Scientist: The starting design is a 71-residue minibinder against a DUF2971 domain-containing protein from Enterobacterales.

The target sequence is: MKRISSTRELPKEFNLSKYDVLGDMTDKDLFRQVNLRSESYHDAMNPSVKWDYDSTTYFLEHGGNLTMWYGQSDPFNEIKIDSPPESYEWMKGGKEFYEKYMENCNKSMHVSTGYGIGYLSREMLMYLSKMDDRVGPRQDKPIIMDDDEFYCILNEQSDPALDGTLRARLNDSVSIISDDGSSLLLNIDVSTPDEILLSEFKRLIPIWRKELNVEKSLSISSSWAVVRKKIIDYKVIPYIDLTIWAYANRITIPHGIMSIALFPCGERDLFSIAQTIKPFVETLMAFESLEKLKQEISK

The starting binder is: SYEEYIALKRLYRRIVFAGLRKNADSVAEVIEDIRAYLKEMEDTGNYPQSIYELFEMLLRWAEEVYRELMR

Here is the predicted structure of the unmutated complex.
């Protein structure tokens, strides 16, 4: 990985003044700027992903004036870009694709979902109901029963060796079978009064985490008002854009050079980059943090 | 599957940014990658028709973008 040694090696498209507009934005518009960079931020750090070099340069070219491109979803569901701008009419085929893509994605959803809350598909149900973990994960893979064995168990047809052990396990929770999941599969009676359901979830969530040996994901704990001030004061958006560019080009930007690029008047030094700004951005860009802040701003 | 929908979204995004930057070489690269996906699906035969159609739609759009950038 190449390590640059001066600010002259930073991309020509970078200009800190392109980000001055951020200070005058509404709460929602500033959050949109963060959100627009989210996929690129995570993809750039993933070595398995073929990186999109055009997005890294595009972000630097536009700075704080980055707008939603055609076919993107607004996090607040307030902005729709139904047609490309006149200069990009040739991009209308992208609208047709995106509409069909979303139609296909939505076709299999009959129950409303939310962040951290999905549904059990028929495919997954069939897979899980045929899974046999009598021998456990120690054989490296679950055993999948064939149809004849499965129906023998359901119809209580006798096989003394099989019936004695497998039937005792029919009451086991399928949620404990998954070694690598933080997911829990429940039957929830939604006719139960709201206050009872909410109280039981509040009590059960820490118990479930312990039973599944799952730790709560890190998320930003500060209010949006505090986060907004830090996004501006720490130069978070230009930091993200330079970081994405650096990862995409297999370049390391030393903290000293980053501090000069973001704080040319000496407002902050390399220790601020290393100990304050970098950890803040890592926490902010976690998907759970973005979801929490989006929900707060939407109130 | 889930993995194909992720691949489709990433390919779509590559076409968008290459188009916005008017980078014809990037669009040509995406076209080659989409054709590779289609060939793999044809060789294996295990992909739902609806996913194959999405890759075809994406290919036609990428080719249109490329033609416009080369005008």

How does it sit?

Colleague: The binder's first helix meets aromatic target residues, including Y58, W69 and F97, and acidic ones, including E39, D43 and D54. The following loop and second helix reach the target's D54 and K50, while the third helix lies along its W90, F97 and K100. All structures and outcomes here come from computational prediction, not from measurement.

Scientist: What if the binder changes Y to Q at position 5, K to Y at position 9 and Y to F at position 12?

Colleague: In the first helix, Y5 touches the target's Y101, N104 and C105, K9 forms a salt bridge with its E39, and Y12 hydrogen-bonds to its Y70 backbone. Predicted affinity is higher, and this mutant becomes the current lead. Q5 keeps a backbone hydrogen bond to target Y101, Y9 hydrogen-bonds to E39 and rests against it, and F12 nestles among target Y70, G94, F97 and Y98. Ring packing may outweigh the lost polar bonds, but no single mutation can be credited.

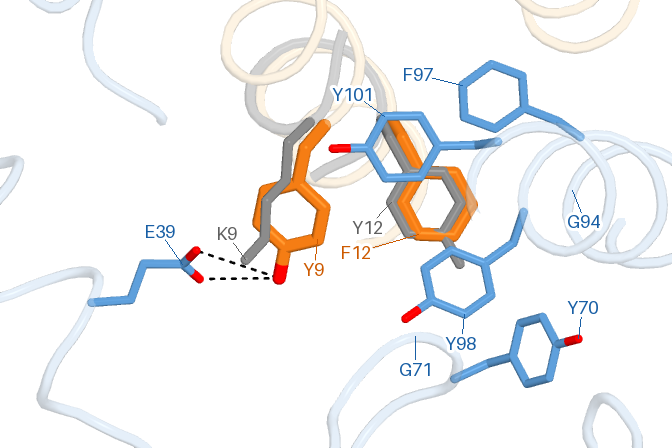
Y to F at position 12 and K to Y at position 9 near target E39, Y70 and F97, with old side chains gray, new ones orange and target residues blue. The close-ups each come from a single predicted structure, whose polar contacts are dashed; some don't hold up in repeat predictions, and the text doesn't count them.

Scientist: And S to K at position 50?

Colleague: S50, in the third helix, hydrogen-bonds to target N104. Predicted affinity is about the same, so serine stays. Lysine only grazes N104, suggesting that bond contributes little.

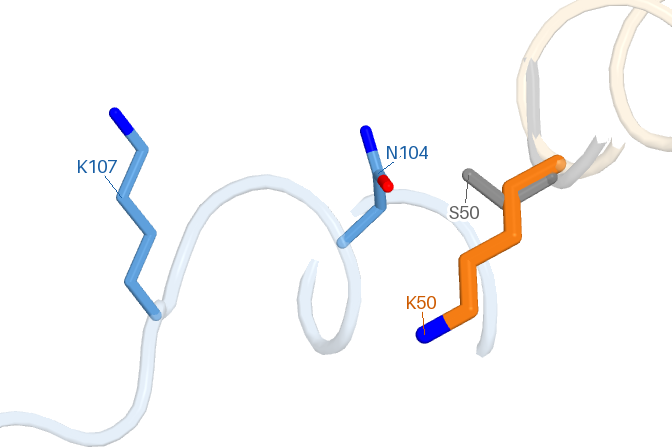
S to K at position 50, beside target N104 and K107.

Scientist: How about F to M at position 12, R to P at position 14 and F to K at position 17?

Colleague: F12 lies against target F97 and Y98, R14 against target K50 and D52, and F17 against a target patch including Y58, F59 and W69. Predicted affinity decreases sharply, and the current lead stands. The mutant cannot be placed reliably, so its contacts are unknown. Proline may disrupt the first helix, and losing both rings probably removes important packing.

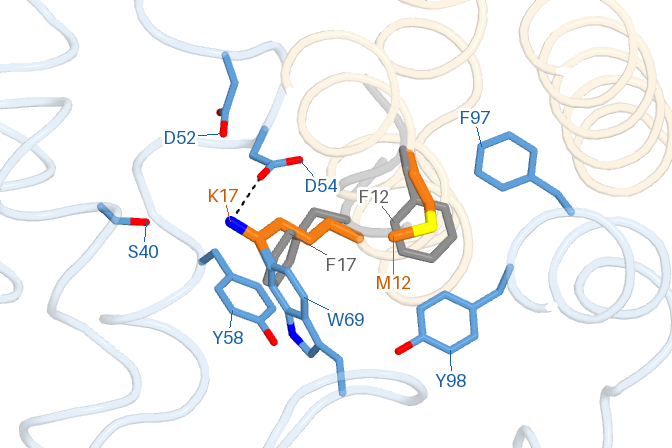
F to K at position 17 and F to M at position 12, with target Y58, W69, F97 and Y98.

Scientist: What about F to W at position 17, L to I at position 54 and M to K at position 57?

Colleague: F17 occupies that same patch, while L54 and M57, in the third helix, both touch target F97 and K100. This is expected to be a much weaker binder and is dropped. W17 gains a hydrogen bond to target D52 but loses W69, I54 loses target Y101, and K57 leaves F97 while forming a salt bridge with target E96. The new polar bonds apparently cannot replace contact with the target's rings.

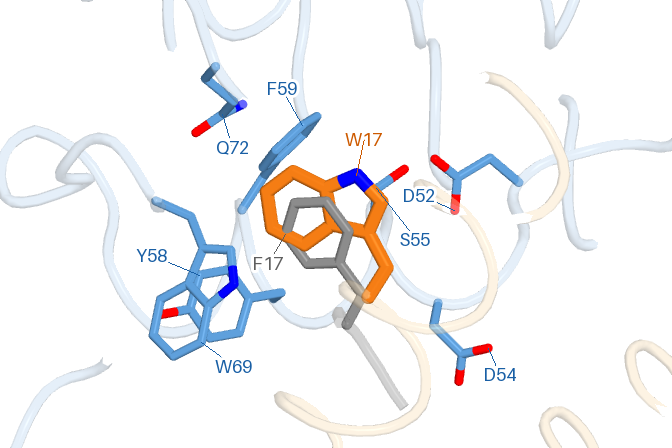
F to W at position 17, among target D52, Y58, F59 and W69.

Scientist: What does E to Y at position 68 do?

Colleague: E68, near the end of the third helix, only brushes target W90. Predicted affinity increases, making this the current lead. Y68 lies against target E89 and W90, and the binder's L20 now reaches W90 too. A ring probably covers tryptophan better than a carboxylate does, and removing a negative charge near E89 may help.

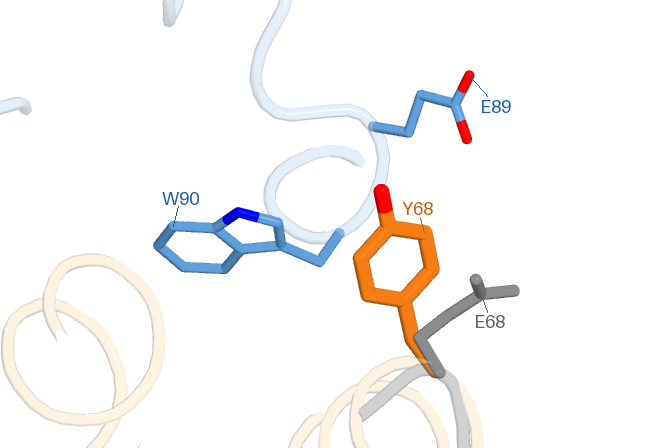
E to Y at position 68, beside target E89 and W90.

Scientist: And Y to M at position 68?

Colleague: That replaces the ring lying on target E89 and W90. Predicted affinity hardly moves, and tyrosine is retained. Methionine touches only W90, so nonpolar contact with the tryptophan seems to matter more than aromaticity or reaching E89.

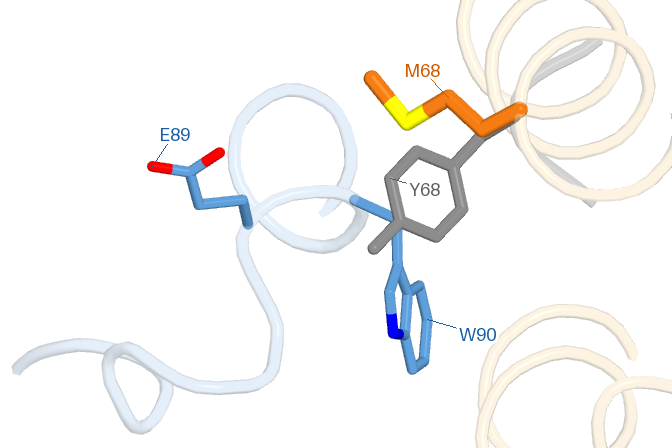
Y to M at position 68, beside target E89 and W90.

Scientist: What happens with N to D at position 23?

Colleague: N23, in the loop after the first helix, hydrogen-bonds to target D54. Predicted affinity is far lower, so asparagine stays. D23 loses that bond and puts a negative charge beside target D52 and D54. Aspartate has nearly the same shape but lacks the amide's hydrogen-bond donor, so attraction likely turns into repulsion.

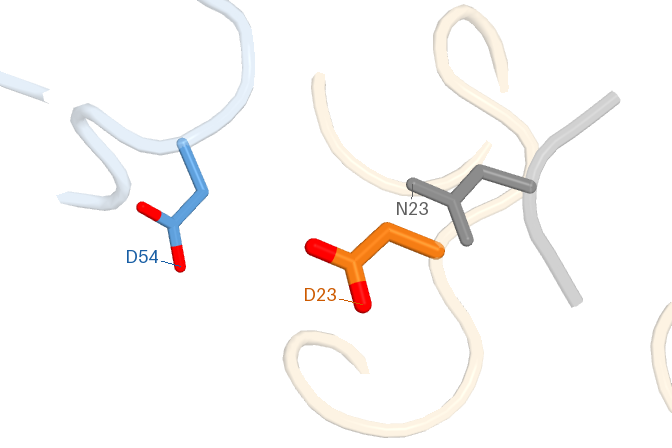
N to D at position 23, next to target D54.

Scientist: Suppose we change L to M at position 20, M to Y at position 57 and W to Y at position 61?

Colleague: L20 touches target Y58, Y88 and W90, and M57 touches target E96, F97 and K100. W61 covers the target's M91, G93 and G94 and hydrogen-bonds to its W90 backbone. The mutant is expected to be a far weaker binder and is set aside. M20 loses W90, Y57 loses E96, and Y61 loses both M91 and the hydrogen bond. A looser hold around W90 is a plausible cause, though the mutations' shares are unknown.

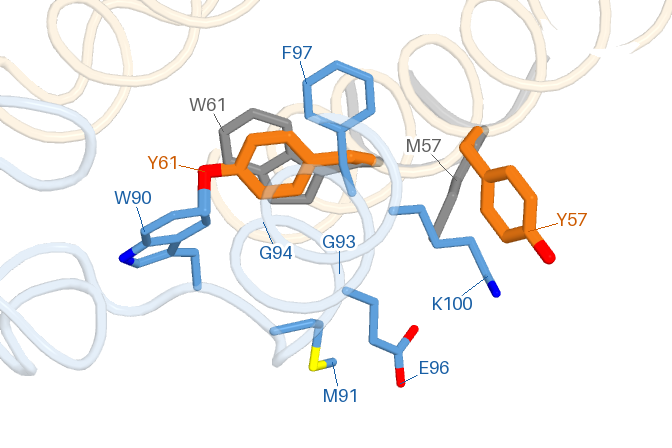
W to Y at position 61 and M to Y at position 57, with target W90, M91, E96 and F97.

Scientist: What about R to S at position 21, L to F at position 58 and Y to Q at position 68?

Colleague: R21 forms salt bridges from the first helix to target D54 and E61, L58 touches target F97, and Y68 covers target E89 and W90. There is a large decrease in predicted affinity, so none is kept. S21 merely touches D54, F58 still meets F97, and Q68 keeps only W90. The missing salt bridges may explain much of this, but that mutation is not isolated.

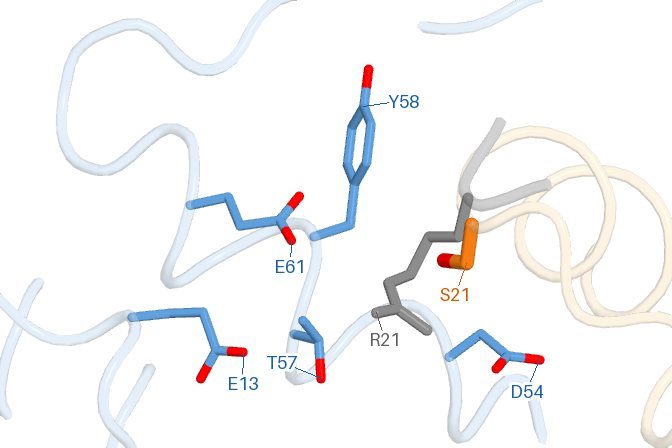
R to S at position 21, with target D54, T57, Y58 and E61.

Scientist: And Q to N at position 5, F to Y at position 12 and M to E at position 57?

Colleague: Q5 contacts target Y101 and C105, F12 sits among target aromatics, and M57 spans target E96, F97 and K100. Predicted affinity is lower, leaving the current lead in place. N5 loses C105, while Y12 regains the hydrogen bond to the target's Y70 backbone. E57 pairs with K100 but sits near the negative E96, where repulsion may offset the new bonds.

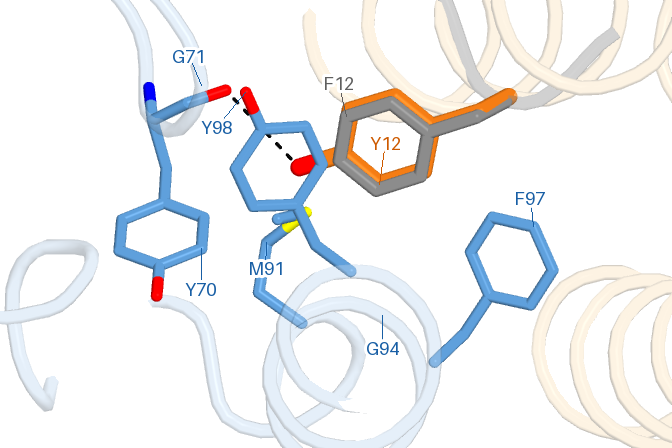
F to Y at position 12, among target Y70, G94, F97 and Y98.

Scientist: How do R to D at position 14, R to L at position 21 and D to N at position 33 fare?

Colleague: R14 adjoins target K50 and D52, R21 pairs with target D54 and E61, and the second helix's D33 pairs with K50. Predicted affinity decreases greatly, and the mutant is discarded. No dependable binding arrangement emerges to show why. The mutations remove salt-bridging groups and add an acid near D52, which could spoil the charge match.

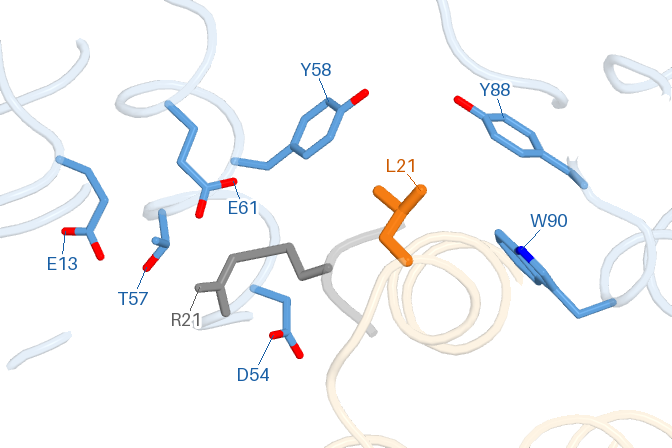
R to L at position 21, with the mutant overlaid on the earlier design's pose near target D54, Y58 and E61.

Scientist: What about R to S at position 14 alone?

Colleague: R14 touches target D52 and the similarly charged K50. Predicted affinity is essentially unchanged, so arginine remains. Serine keeps only D52. Perhaps relief from repulsion balances the lost contact, or the position simply contributes little.

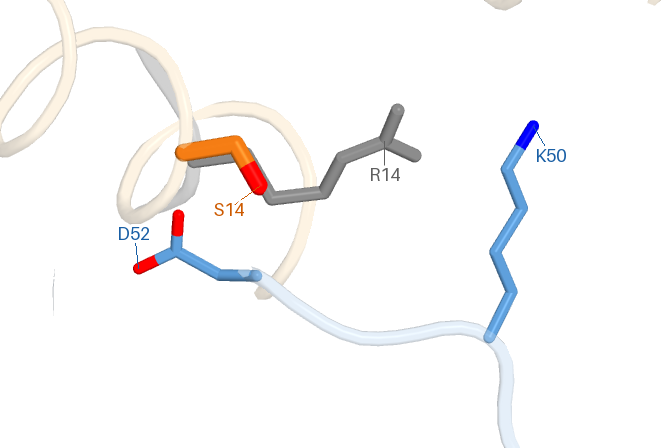
R to S at position 14, beside target K50 and D52.

Scientist: And V to L at position 16?

Colleague: V16, in the first helix, touches target M91. The mutant is expected to bind about equally well and is not adopted. Leucine also reaches target W69 and W90, and the contacts do not explain why that brings no gain.

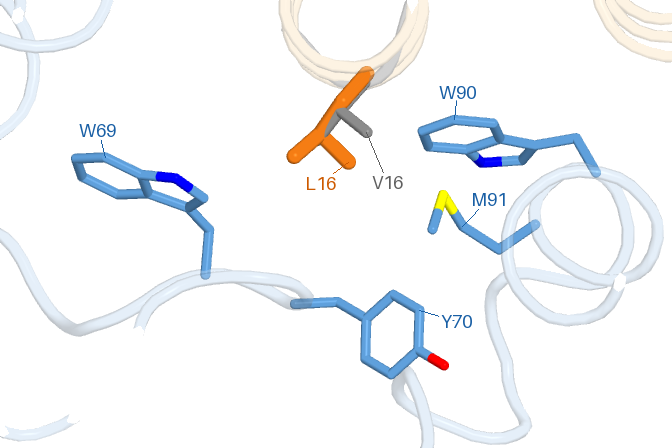
V to L at position 16, with target W69, W90 and M91.

Scientist: What does R to K at position 14 do?

Colleague: Again, the arginine lies against target K50 and D52. Predicted affinity holds steady, and the current lead is unchanged. Lysine keeps D52 and hydrogen-bonds to the K50 backbone. Together with serine, this suggests arginine is not specifically needed here.

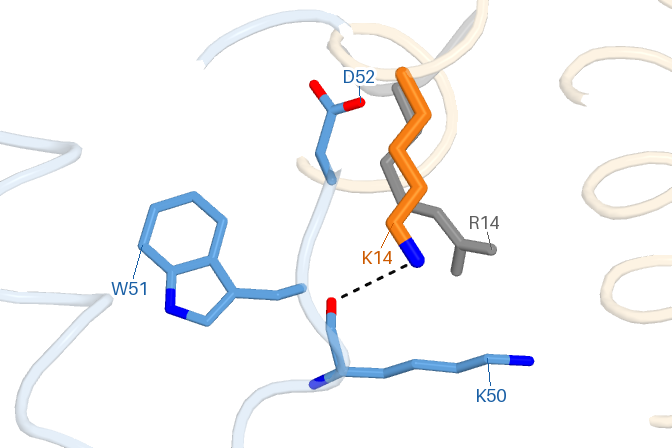
R to K at position 14, beside target K50, W51 and D52.

Scientist: How about Y to R at position 2, R to N at position 10 and A to P at position 24?

Colleague: The binder's Y2 and A24 make no lasting target contact, while R10 pairs with target D43 and touches V49. Predicted affinity is much lower, so these are left behind. R2 and P24 remain off the interface, and N10 only skims D43 and V49. The lost salt bridge may matter, or proline may distort the start of the second helix, beside the binder's N23.

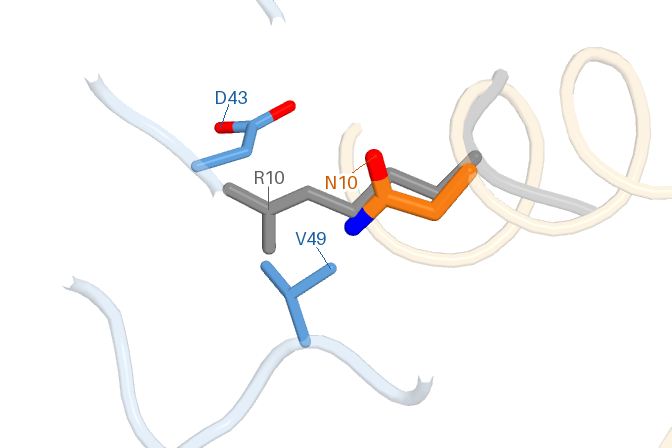
R to N at position 10, with target D43 and V49.

Scientist: And Y to L at position 9, F to Y at position 17 and L to F at position 20?

Colleague: Y9 hydrogen-bonds to target E39, F17 meets target Y58, F59 and W69, and L20 touches target Y58, Y88 and W90. This is expected to be a weaker binder and is not kept. L9 trades E39 for target Y101, Y17 loses W69, and F20 trades Y88 for W69. The missing hydrogen bond or a poorer fit of the larger side chains could be responsible.

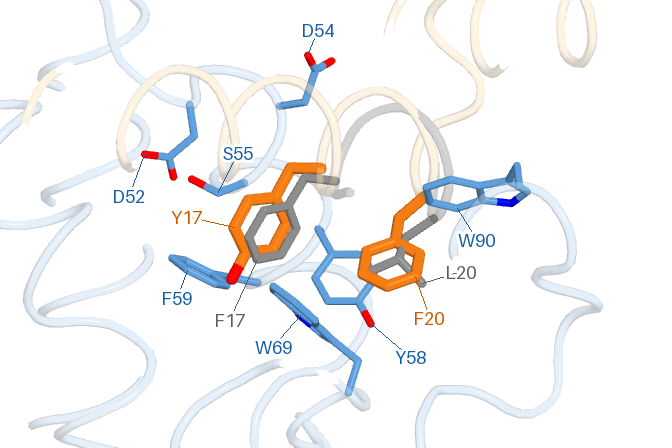
F to Y at position 17 and L to F at position 20, with target Y58, F59, W69 and W90.

Scientist: Which design comes out best overall?

Colleague: The one carrying Y to Q at position 5, K to Y at position 9, Y to F at position 12 and E to Y at position 68. Its predicted affinity is far higher than the starting design's, and its interface is modelled with confidence.

Its sequence is: SYEEQIALYRLFRRIVFAGLRKNADSVAEVIEDIRAYLKEMEDTGNYPQSIYELFEMLLRWAEEVYRYLMR

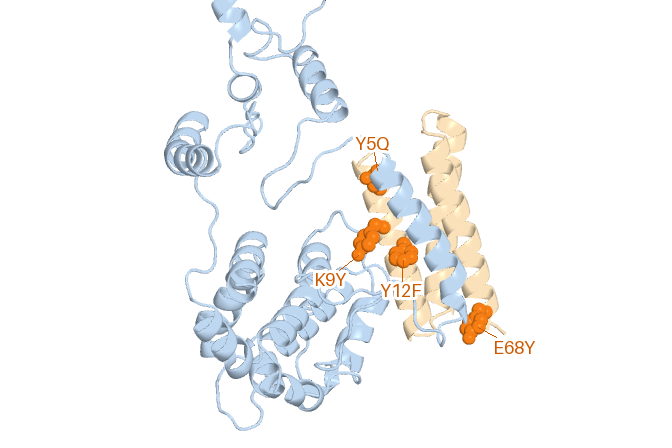
The whole final complex, with the target pale blue, the binder pale orange and side chains that differ from the start as orange spheres.

Scientist: So what does this target want from a binder?

Colleague: The predictions favor nonpolar side chains against its aromatic surfaces: binder F12 by target F97 and Y98, F17 by target Y58 and W69, L54 and M57 by F97, and L20 and W61 around target W90. Most of that evidence comes from combined mutations. The clearest single case is position 68, where tyrosine improves on glutamate and methionine does about as well as tyrosine.

Around that core, they favor hydrogen-bond donors and positive charges facing the target's acids: binder Y9 at E39, R10 at D43, R21 at D54 and E61, and especially N23 at D54. Binder positions 14, 16 and 50 tolerate the single mutations tried. The predictions argue against an acid at position 23 and, less conclusively, against charges at 57, prolines in the helices, and replacing the binder's F17, R21 or W61.